Fitting a nanobody to a phage Gp37/Gp68 family protein

This site on a phage Gp37/Gp68 family protein from Alphaproteobacteria mixes aromatic and aliphatic side chains with lysines, arginines and acidic residues, spread over helices and loops. A binder has to cover the greasy surfaces without stranding nearby polar groups, which lose their water as the interface closes.

The target sequence is: MAENSSIQWTDHTFNPWIGCTKISPACDNCYAELYDNRFSKQSRWGSKAARTRTKNWGYPKKWNAIAQHLGVRNKVFCASLADVFDNHPSIDRSWREDLWSLIRQTEHLDWLLLTKRPQNITKFLPHDWSEGYKNVWLGTTVENQTEYDRRVPVLSDIPAEKRFLSMEPLIGPVTLSKPEKINWIIVGGESGSSFRPINPQWVRHIRNQCKTNNIHFFFKQWSGRNQRALKGLGRELDGLIYDERP

The starting nanobody is: QVQLQESGGGLVQAGGSLRLSCAASGNLIIFILEGWYRQAPGKERELVASILLDDSTYYADSVKGRFTISRDNAKNTVYLQMNSLKPEDTAVYYCAAVRAVSRDSDLLDESIYEYWGQGTQVTVSS

The predicted pose of the binder on its target:
């Protein structure tokens, strides 16, 4: 039985550690500040905040065994609470080495590594990366045109099996220049009490460009105050559900 | 389907202890956040304690120092150890869990919880 997930475009989510640095407008309303104010009373976000390793590293092997038994491939999002290519000094080198080892041992899982720092990817890749691991897809966050123009050329120059863009939250219009190396785009609105409303025209513009460029298009959610409001809005765009996946 | 099953509730005298357990069906699920809520008659449901996937914890002020939340990942079970119980701790206790959140989710917002147990009664007599 597949996991029930609020992230509908993936089968599983794995966070090797918790914490990331705010480096773009997408982080202005992220849960990171709410988490720090309410959970630990210590900031885990920002250039100086320590990251903490999680306790759930045994689960991906279980997921892999099930996928292998069923003869399927499942997708693992990595990560919703962290950035694998974060260069913060509190990230122990062994944590990333352990992650690469886990990925190599889980051949029936496609690992979707999302980063806001594609410029850091090359220095943290394993020595045997070559043209990319067959079961690793590299992605970057693109909330607006500025970040598209900055991040996508860098991502496109790194060898990978597949490349994806997470436009979550989408907070401005994006025109896809030179998208030849991009396989998949996920779009979603912001959630939270201070959410910035997503404009449907931005979503339509991306959808239409995905069609033109043969890019898979996934529309996750509109924007809203909380999960209850988001569930009430549904996830149709012009009367259709867009859940394409490579 | 994922189900949460509470156990360990009951009647106890003031000053006593109980340990609540919340077992999740299956061994395939990572919850990023697990928590205990309680609801006394005539009151709103309130968060008592929660635990994040790096084992950091939150406690309501009314239970700090008396209650401890913990997790056994091998058993896919979350515990609430309740010590020095008081009559005002009398309530139905619910476990709740979240598999995944977007980066803009409020982790204290009750509405993010995807899974809820049916509840277990805790009654503390004076």

Residues are numbered sequentially along each chain, without an antibody numbering scheme. All structures here are computer models, and every effect on binding is a prediction drawn from them, with nothing measured.

At the outset, the binder's CDR1 lies against the target's Tyr59, Lys62 and Trp63, CDR2 covers Ile18 and the stretch from Thr52 to Lys55, and CDR3 reaches Ile7, Tyr31, Ser191 and Gln227.

The mutant D106W, in CDR3, is predicted to weaken binding. The binder's Asp106 forms a salt bridge with the target's Arg38, whereas the tryptophan finds no lasting partner and the pose shifts. A charge pair seems to have been given up for a ring with nothing to cover.

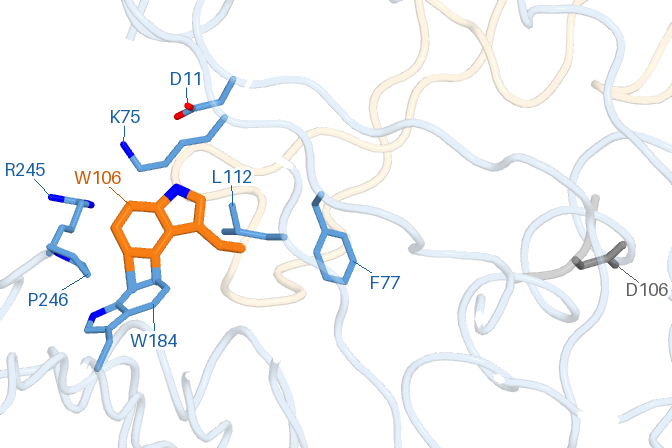
D106W with the target's Asp11, Phe77 and Trp184; in the close-ups, old side chains are gray, new ones orange and target residues blue. The close-ups each come from a single predicted structure, whose polar contacts are dashed; the text follows the consensus of the predictions, so the two can differ.

Y58D/D109P is predicted to destabilize the complex severely. Tyr58 in CDR2 has no persistent target contact, and Asp109 in CDR3 only grazes the target's Asn226, yet the mutant cannot be placed reliably. The contacts do not explain this. Proline might distort the loop, but the two changes cannot be separated.

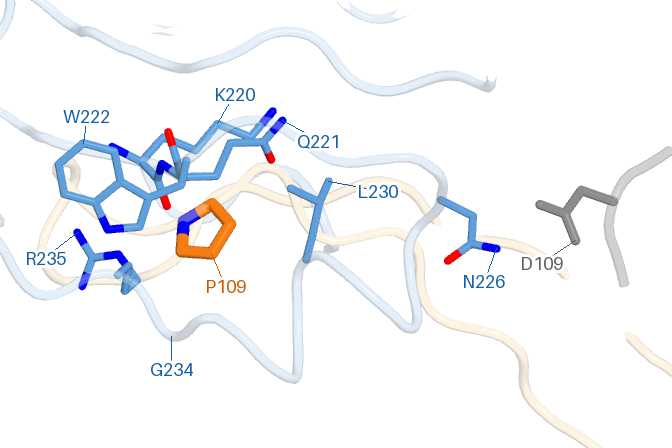
D109P with the target's Lys220, Trp222 and Asn226.

With L53F, the nanobody is much less likely to bind, by the model. Leu53 in CDR2 rests on the target's Thr54 and makes a backbone-to-backbone hydrogen bond with Lys55. Phenylalanine leaves no dependable pose, perhaps because a rigid ring is too bulky where the two main chains come so close.

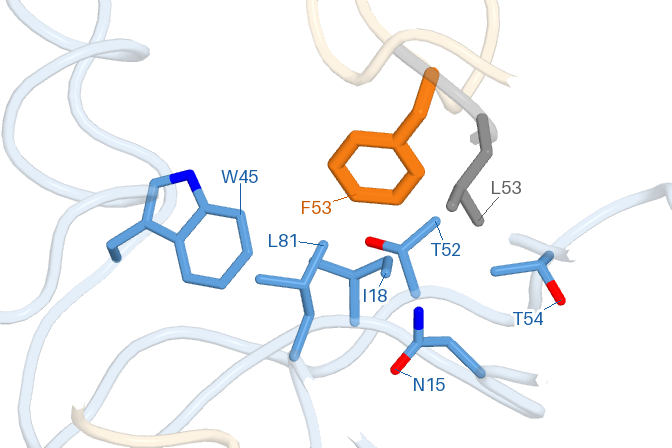
L53F with the target's Asn15, Ile18 and Thr54.

L53I is predicted to weaken binding. Isoleucine keeps the Thr54 contact and the hydrogen bond to Lys55, and it also reaches the target's Asn56, but the pose moves. No lost contact accounts for the result, though branching next to the backbone may fit this arrangement less comfortably.

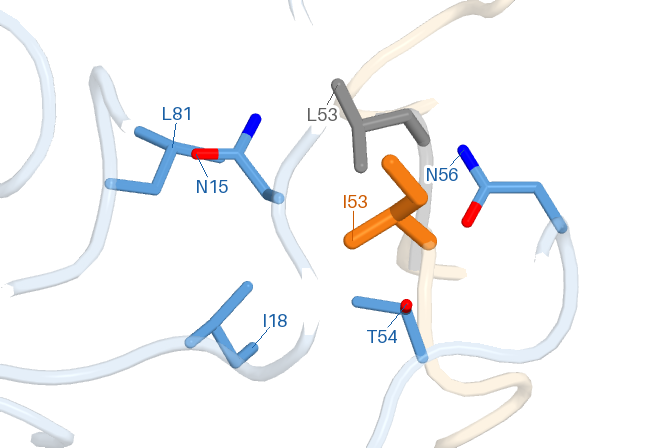
L53I with the target's Ile18, Thr54 and Asn56.

Next door, L52P is predicted to destabilize the complex. The binder's Leu52 lies against the target's Ile18 and Tyr35, and with proline the model settles on no clear arrangement. Proline has less hydrophobic reach and constrains the backbone, either of which could unseat CDR2.

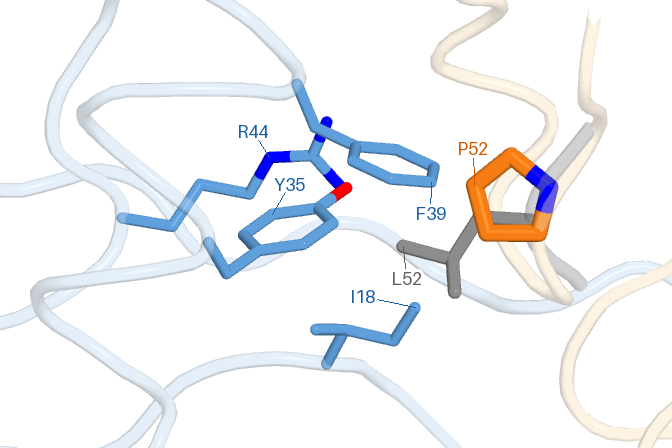
L52P with the target's Ile18, Tyr35 and Phe39.

L28D, in CDR1, is predicted to weaken binding sharply. Leu28 sits on the target's Lys62 and Trp63, and its backbone hydrogen-bonds to the tryptophan. The aspartate mutant has no reliable pose. A nearby lysine might seem to invite an acid, but the leucine probably uses its hydrocarbon stem, which with the indole forms a poor surface for a carboxylate.

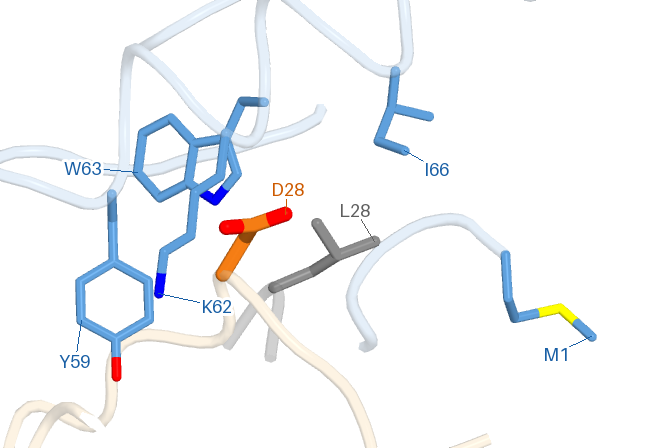
L28D with the target's Lys62, Trp63 and Ile66.

D55V, in CDR2, is predicted to strengthen binding. Asp55 lies against the target's Lys55 without a salt bridge. In a shifted pose, valine nestles against Ile18 and Thr52, and its backbone hydrogen-bonds to Arg44. The binder's Leu52 also gains the target's Leu81, although Asp54 no longer rests on Thr52. A small nonpolar group plausibly suits the isoleucine and the threonine methyl better than a charge does. D55V is carried forward as the best design so far.

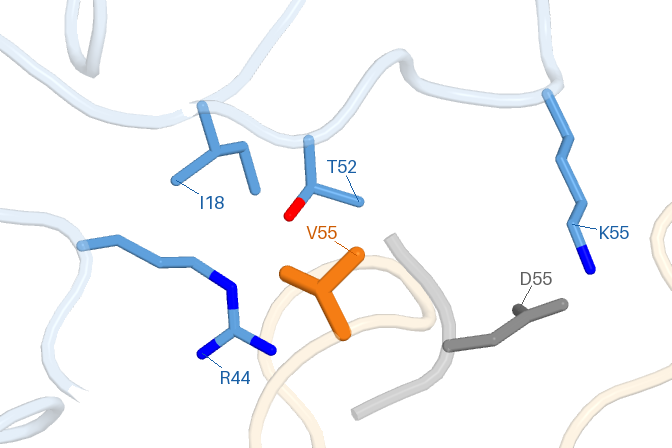
D55V with the target's Ile18, Arg44, Thr52 and Lys55.

Added to that design, T57V/S102Y is predicted to destabilize the complex. Thr57 in CDR2 brushes the target's Tyr35, and valine holds no contact. In CDR3, Ser102 only skims Ile7 and Lys220, while tyrosine lies against Tyr31, Ser80 and Leu81 and hydrogen-bonds to the Ser80 backbone. However, the pose shifts, and the binder's Leu52, Ala100 and Leu108 lose Leu81, Ile7 and Tyr35, respectively. The ring may gain its contacts at their expense, though neither change is tested alone.

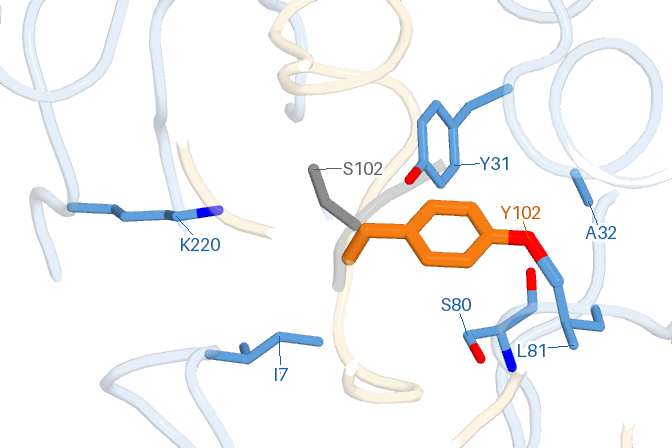
S102Y with the target's Tyr31, Ser80 and Leu81.

V55G/S56T makes the nanobody far less likely to bind, by the model, and yields no trustworthy pose. Glycine removes the side chain touching the target's Ile18 and Thr52, while Ser56 has only glancing contacts to lose. Lost packing and a floppier CDR2 are a reasonable explanation, but the threonine may contribute.

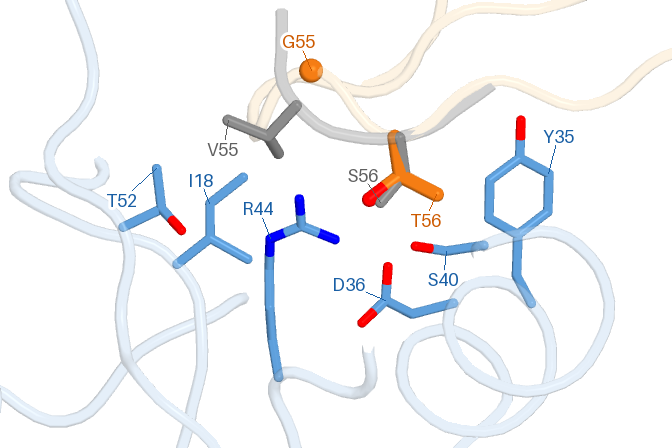
V55G/S56T with the target's Ile18, Tyr35, Arg44 and Thr52.

L53I/A100R leaves predicted binding about the same. Isoleucine touches the target's Asn15, Ile18 and Thr54, just as leucine now does. In CDR3, arginine trades alanine's contact with Ile7 for Gln8 and Asp11, including a hydrogen bond to the Asp11 backbone. Either the arginine offsets a cost of isoleucine, or isoleucine is tolerated in this newer pose. Neither change is kept.

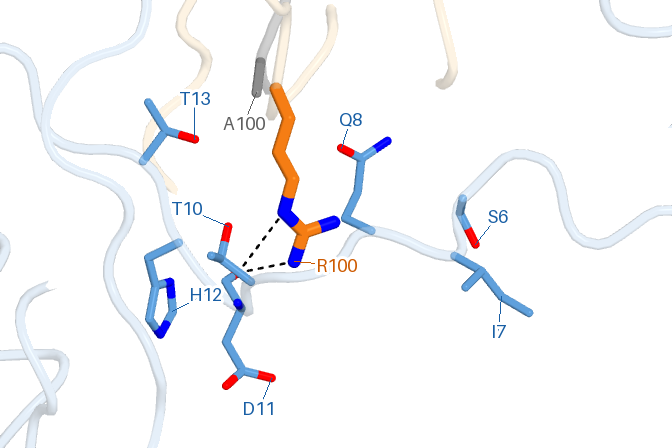
A100R with the target's Ile7, Gln8 and Asp11.

D104T, in CDR3, is predicted to stabilize the complex. Asp104 hydrogen-bonds to the backbone of the target's Ser191 but lies against Glu190, acid beside acid. The pose shifts, threonine settles against Leu34 and Leu81, and the binder's Leu108 also reaches Leu34. Relief of repulsion and new nonpolar packing probably outweigh the lost hydrogen bond. The best design so far is now D55V/D104T.

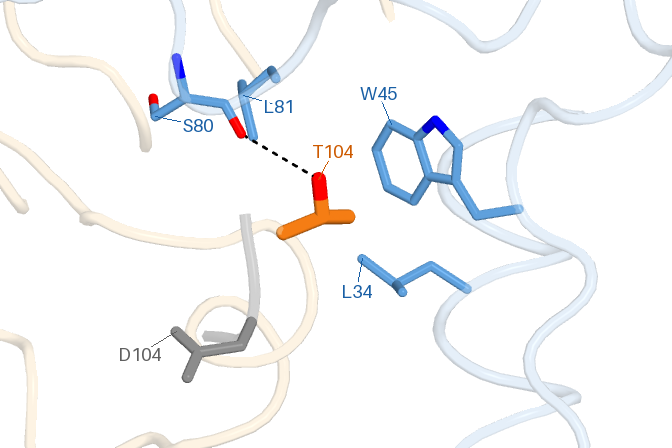
D104T with the target's Leu34, Ser80 and Leu81.

D54S/S56R, in CDR2, is predicted to weaken binding. Serine keeps only a trace of Asp54's contact with the target's Lys55. Arginine, replacing a scarcely engaged serine, reaches Ile18 and Ala32 and hydrogen-bonds to Thr52 and the Ala50 backbone. But the binder moves, so that its Thr104 leaves Leu81 and its Leu108 leaves Leu34. Disturbing that CDR3 packing may cost more than the pair gains.

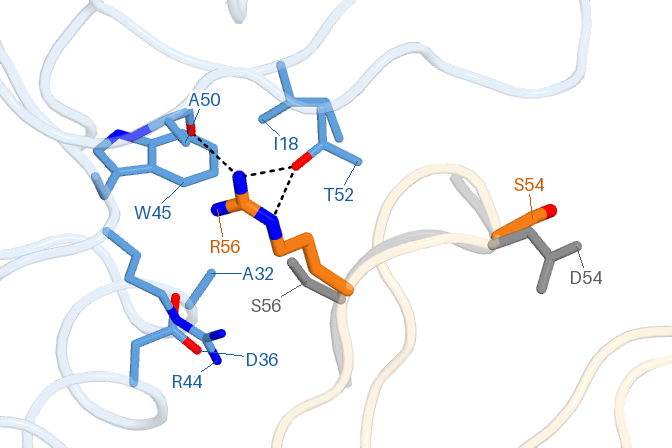
D54S/S56R with the target's Ile18, Ala32, Ala50 and Thr52.

L28Y makes little difference to predicted binding and is not retained. Although the pose shifts, tyrosine matches leucine in covering the target's Lys62 and Ile66 and keeps the backbone hydrogen bond to Trp63. Taken with the aspartate mutant, this suggests that the position needs hydrophobic surface but is lenient about its shape.

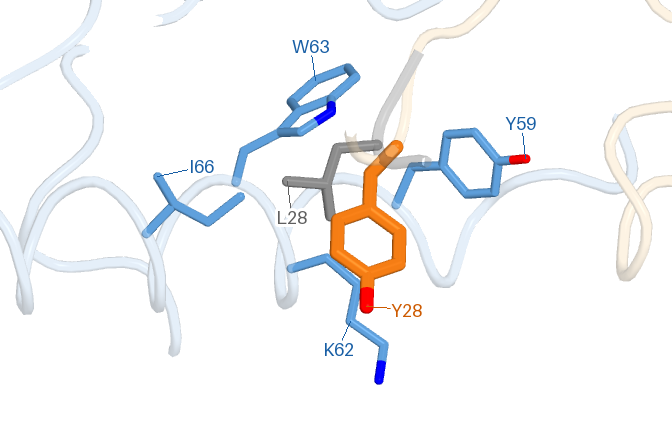
L28Y with the target's Lys62, Trp63 and Ile66.

For S105Q, the predicted stability of the complex is essentially unchanged. Neither serine nor glutamine at this CDR3 position holds on to the target, so one polar group presumably replaces another in solvent. The best design so far remains D55V/D104T.

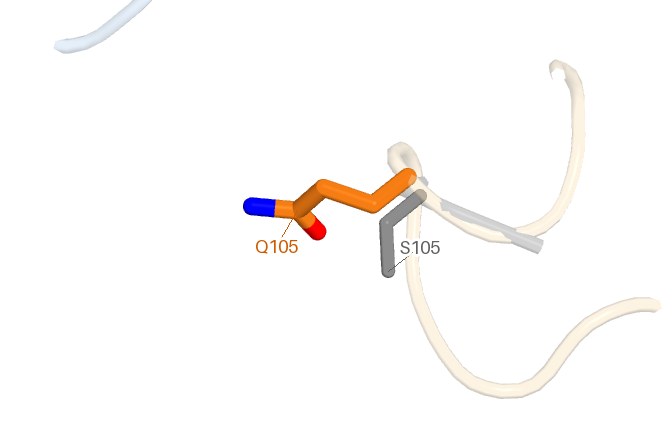
S105Q, with no target residue near enough to be drawn.

L52D is predicted to destabilize the complex greatly. By now the binder's Leu52 is set among the target's Ile18, Tyr31 and Leu81, and aspartate leaves no convincing pose. Burying a charge there would be expensive, and both this mutant and the proline point to a need for leucine's nonpolar reach.

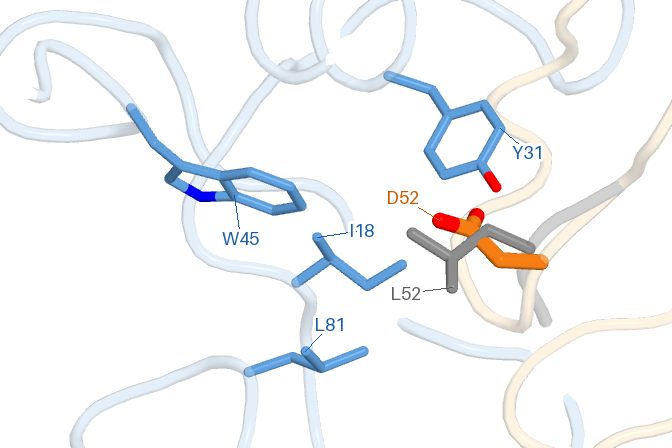
L52D with the target's Ile18, Tyr31 and Leu81.

I30L/T57N is more likely to bind, by the model. Leu30 in CDR1 touches the same target residues as isoleucine, namely Asn56, Tyr59 and Trp63. Position 57 stays peripheral, its light contacts moving from Asp28 and Tyr31 to Tyr35 and Phe39. Around them, the binder's Tyr58 moves from Tyr31 to Phe39 and Thr104 gains Tyr31, while Ile32 and Leu33 lose contacts. The benefit may come from this repacking, and it cannot be assigned to either change alone. Both are kept.

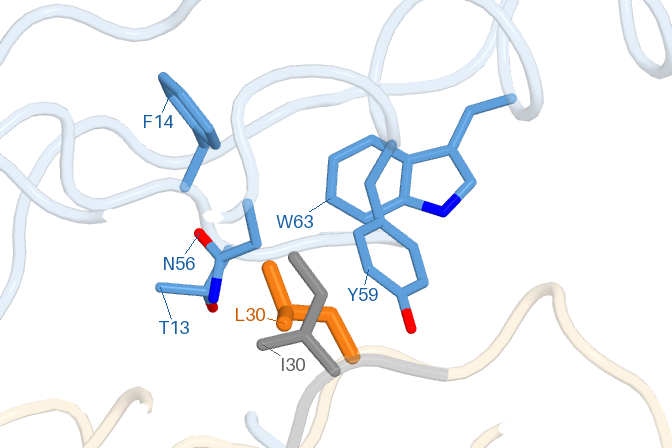
I30L with the target's Asn56, Tyr59 and Trp63.

The best design overall is I30L/D55V/T57N/D104T. It has a confidently modelled interface and is predicted to bind far more strongly than the starting nanobody.

Its sequence is: QVQLQESGGGLVQAGGSLRLSCAASGNLILFILEGWYRQAPGKERELVASILLDVSNYYADSVKGRFTISRDNAKNTVYLQMNSLKPEDTAVYYCAAVRAVSRTSDLLDESIYEYWGQGTQVTVSS

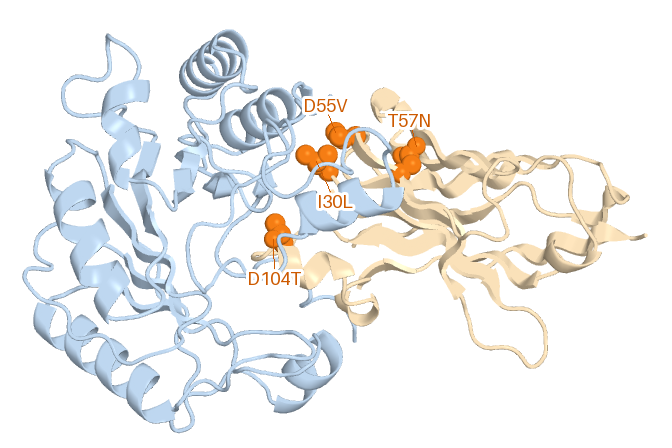
The final complex, with the target pale blue, the binder pale orange and the changed side chains as orange spheres.

For this target, the predictions favor nonpolar side chains at several anchor points. In CDR1, position 28 takes leucine or tyrosine against the target's Lys62 and Ile66, and position 30 an aliphatic residue against Tyr59 and Trp63. In CDR2, Leu52, Leu53 and a compact Val55 gather around the target's Ile18. In CDR3, a small, uncharged Thr104 joins Leu107 and Leu108 over the target's Tyr31, Leu34 and Leu81. Polar contacts complete the modelled interface, including the binder's Arg103 with Glu190 and Asp106 with Ser191, although their individual worth in this pose is untested.

The predictions disfavor aspartate at binder positions 28, 52, 55 and 104, proline at 52, phenylalanine at 53 and tryptophan at 106. Large side chains that add contacts of their own also deserve caution when the binder has to shift and give up existing packing. The clearest predicted gains from single changes come from replacing an acid that lacks a salt bridge with a small, branched residue able to sit against the target's hydrophobic surface.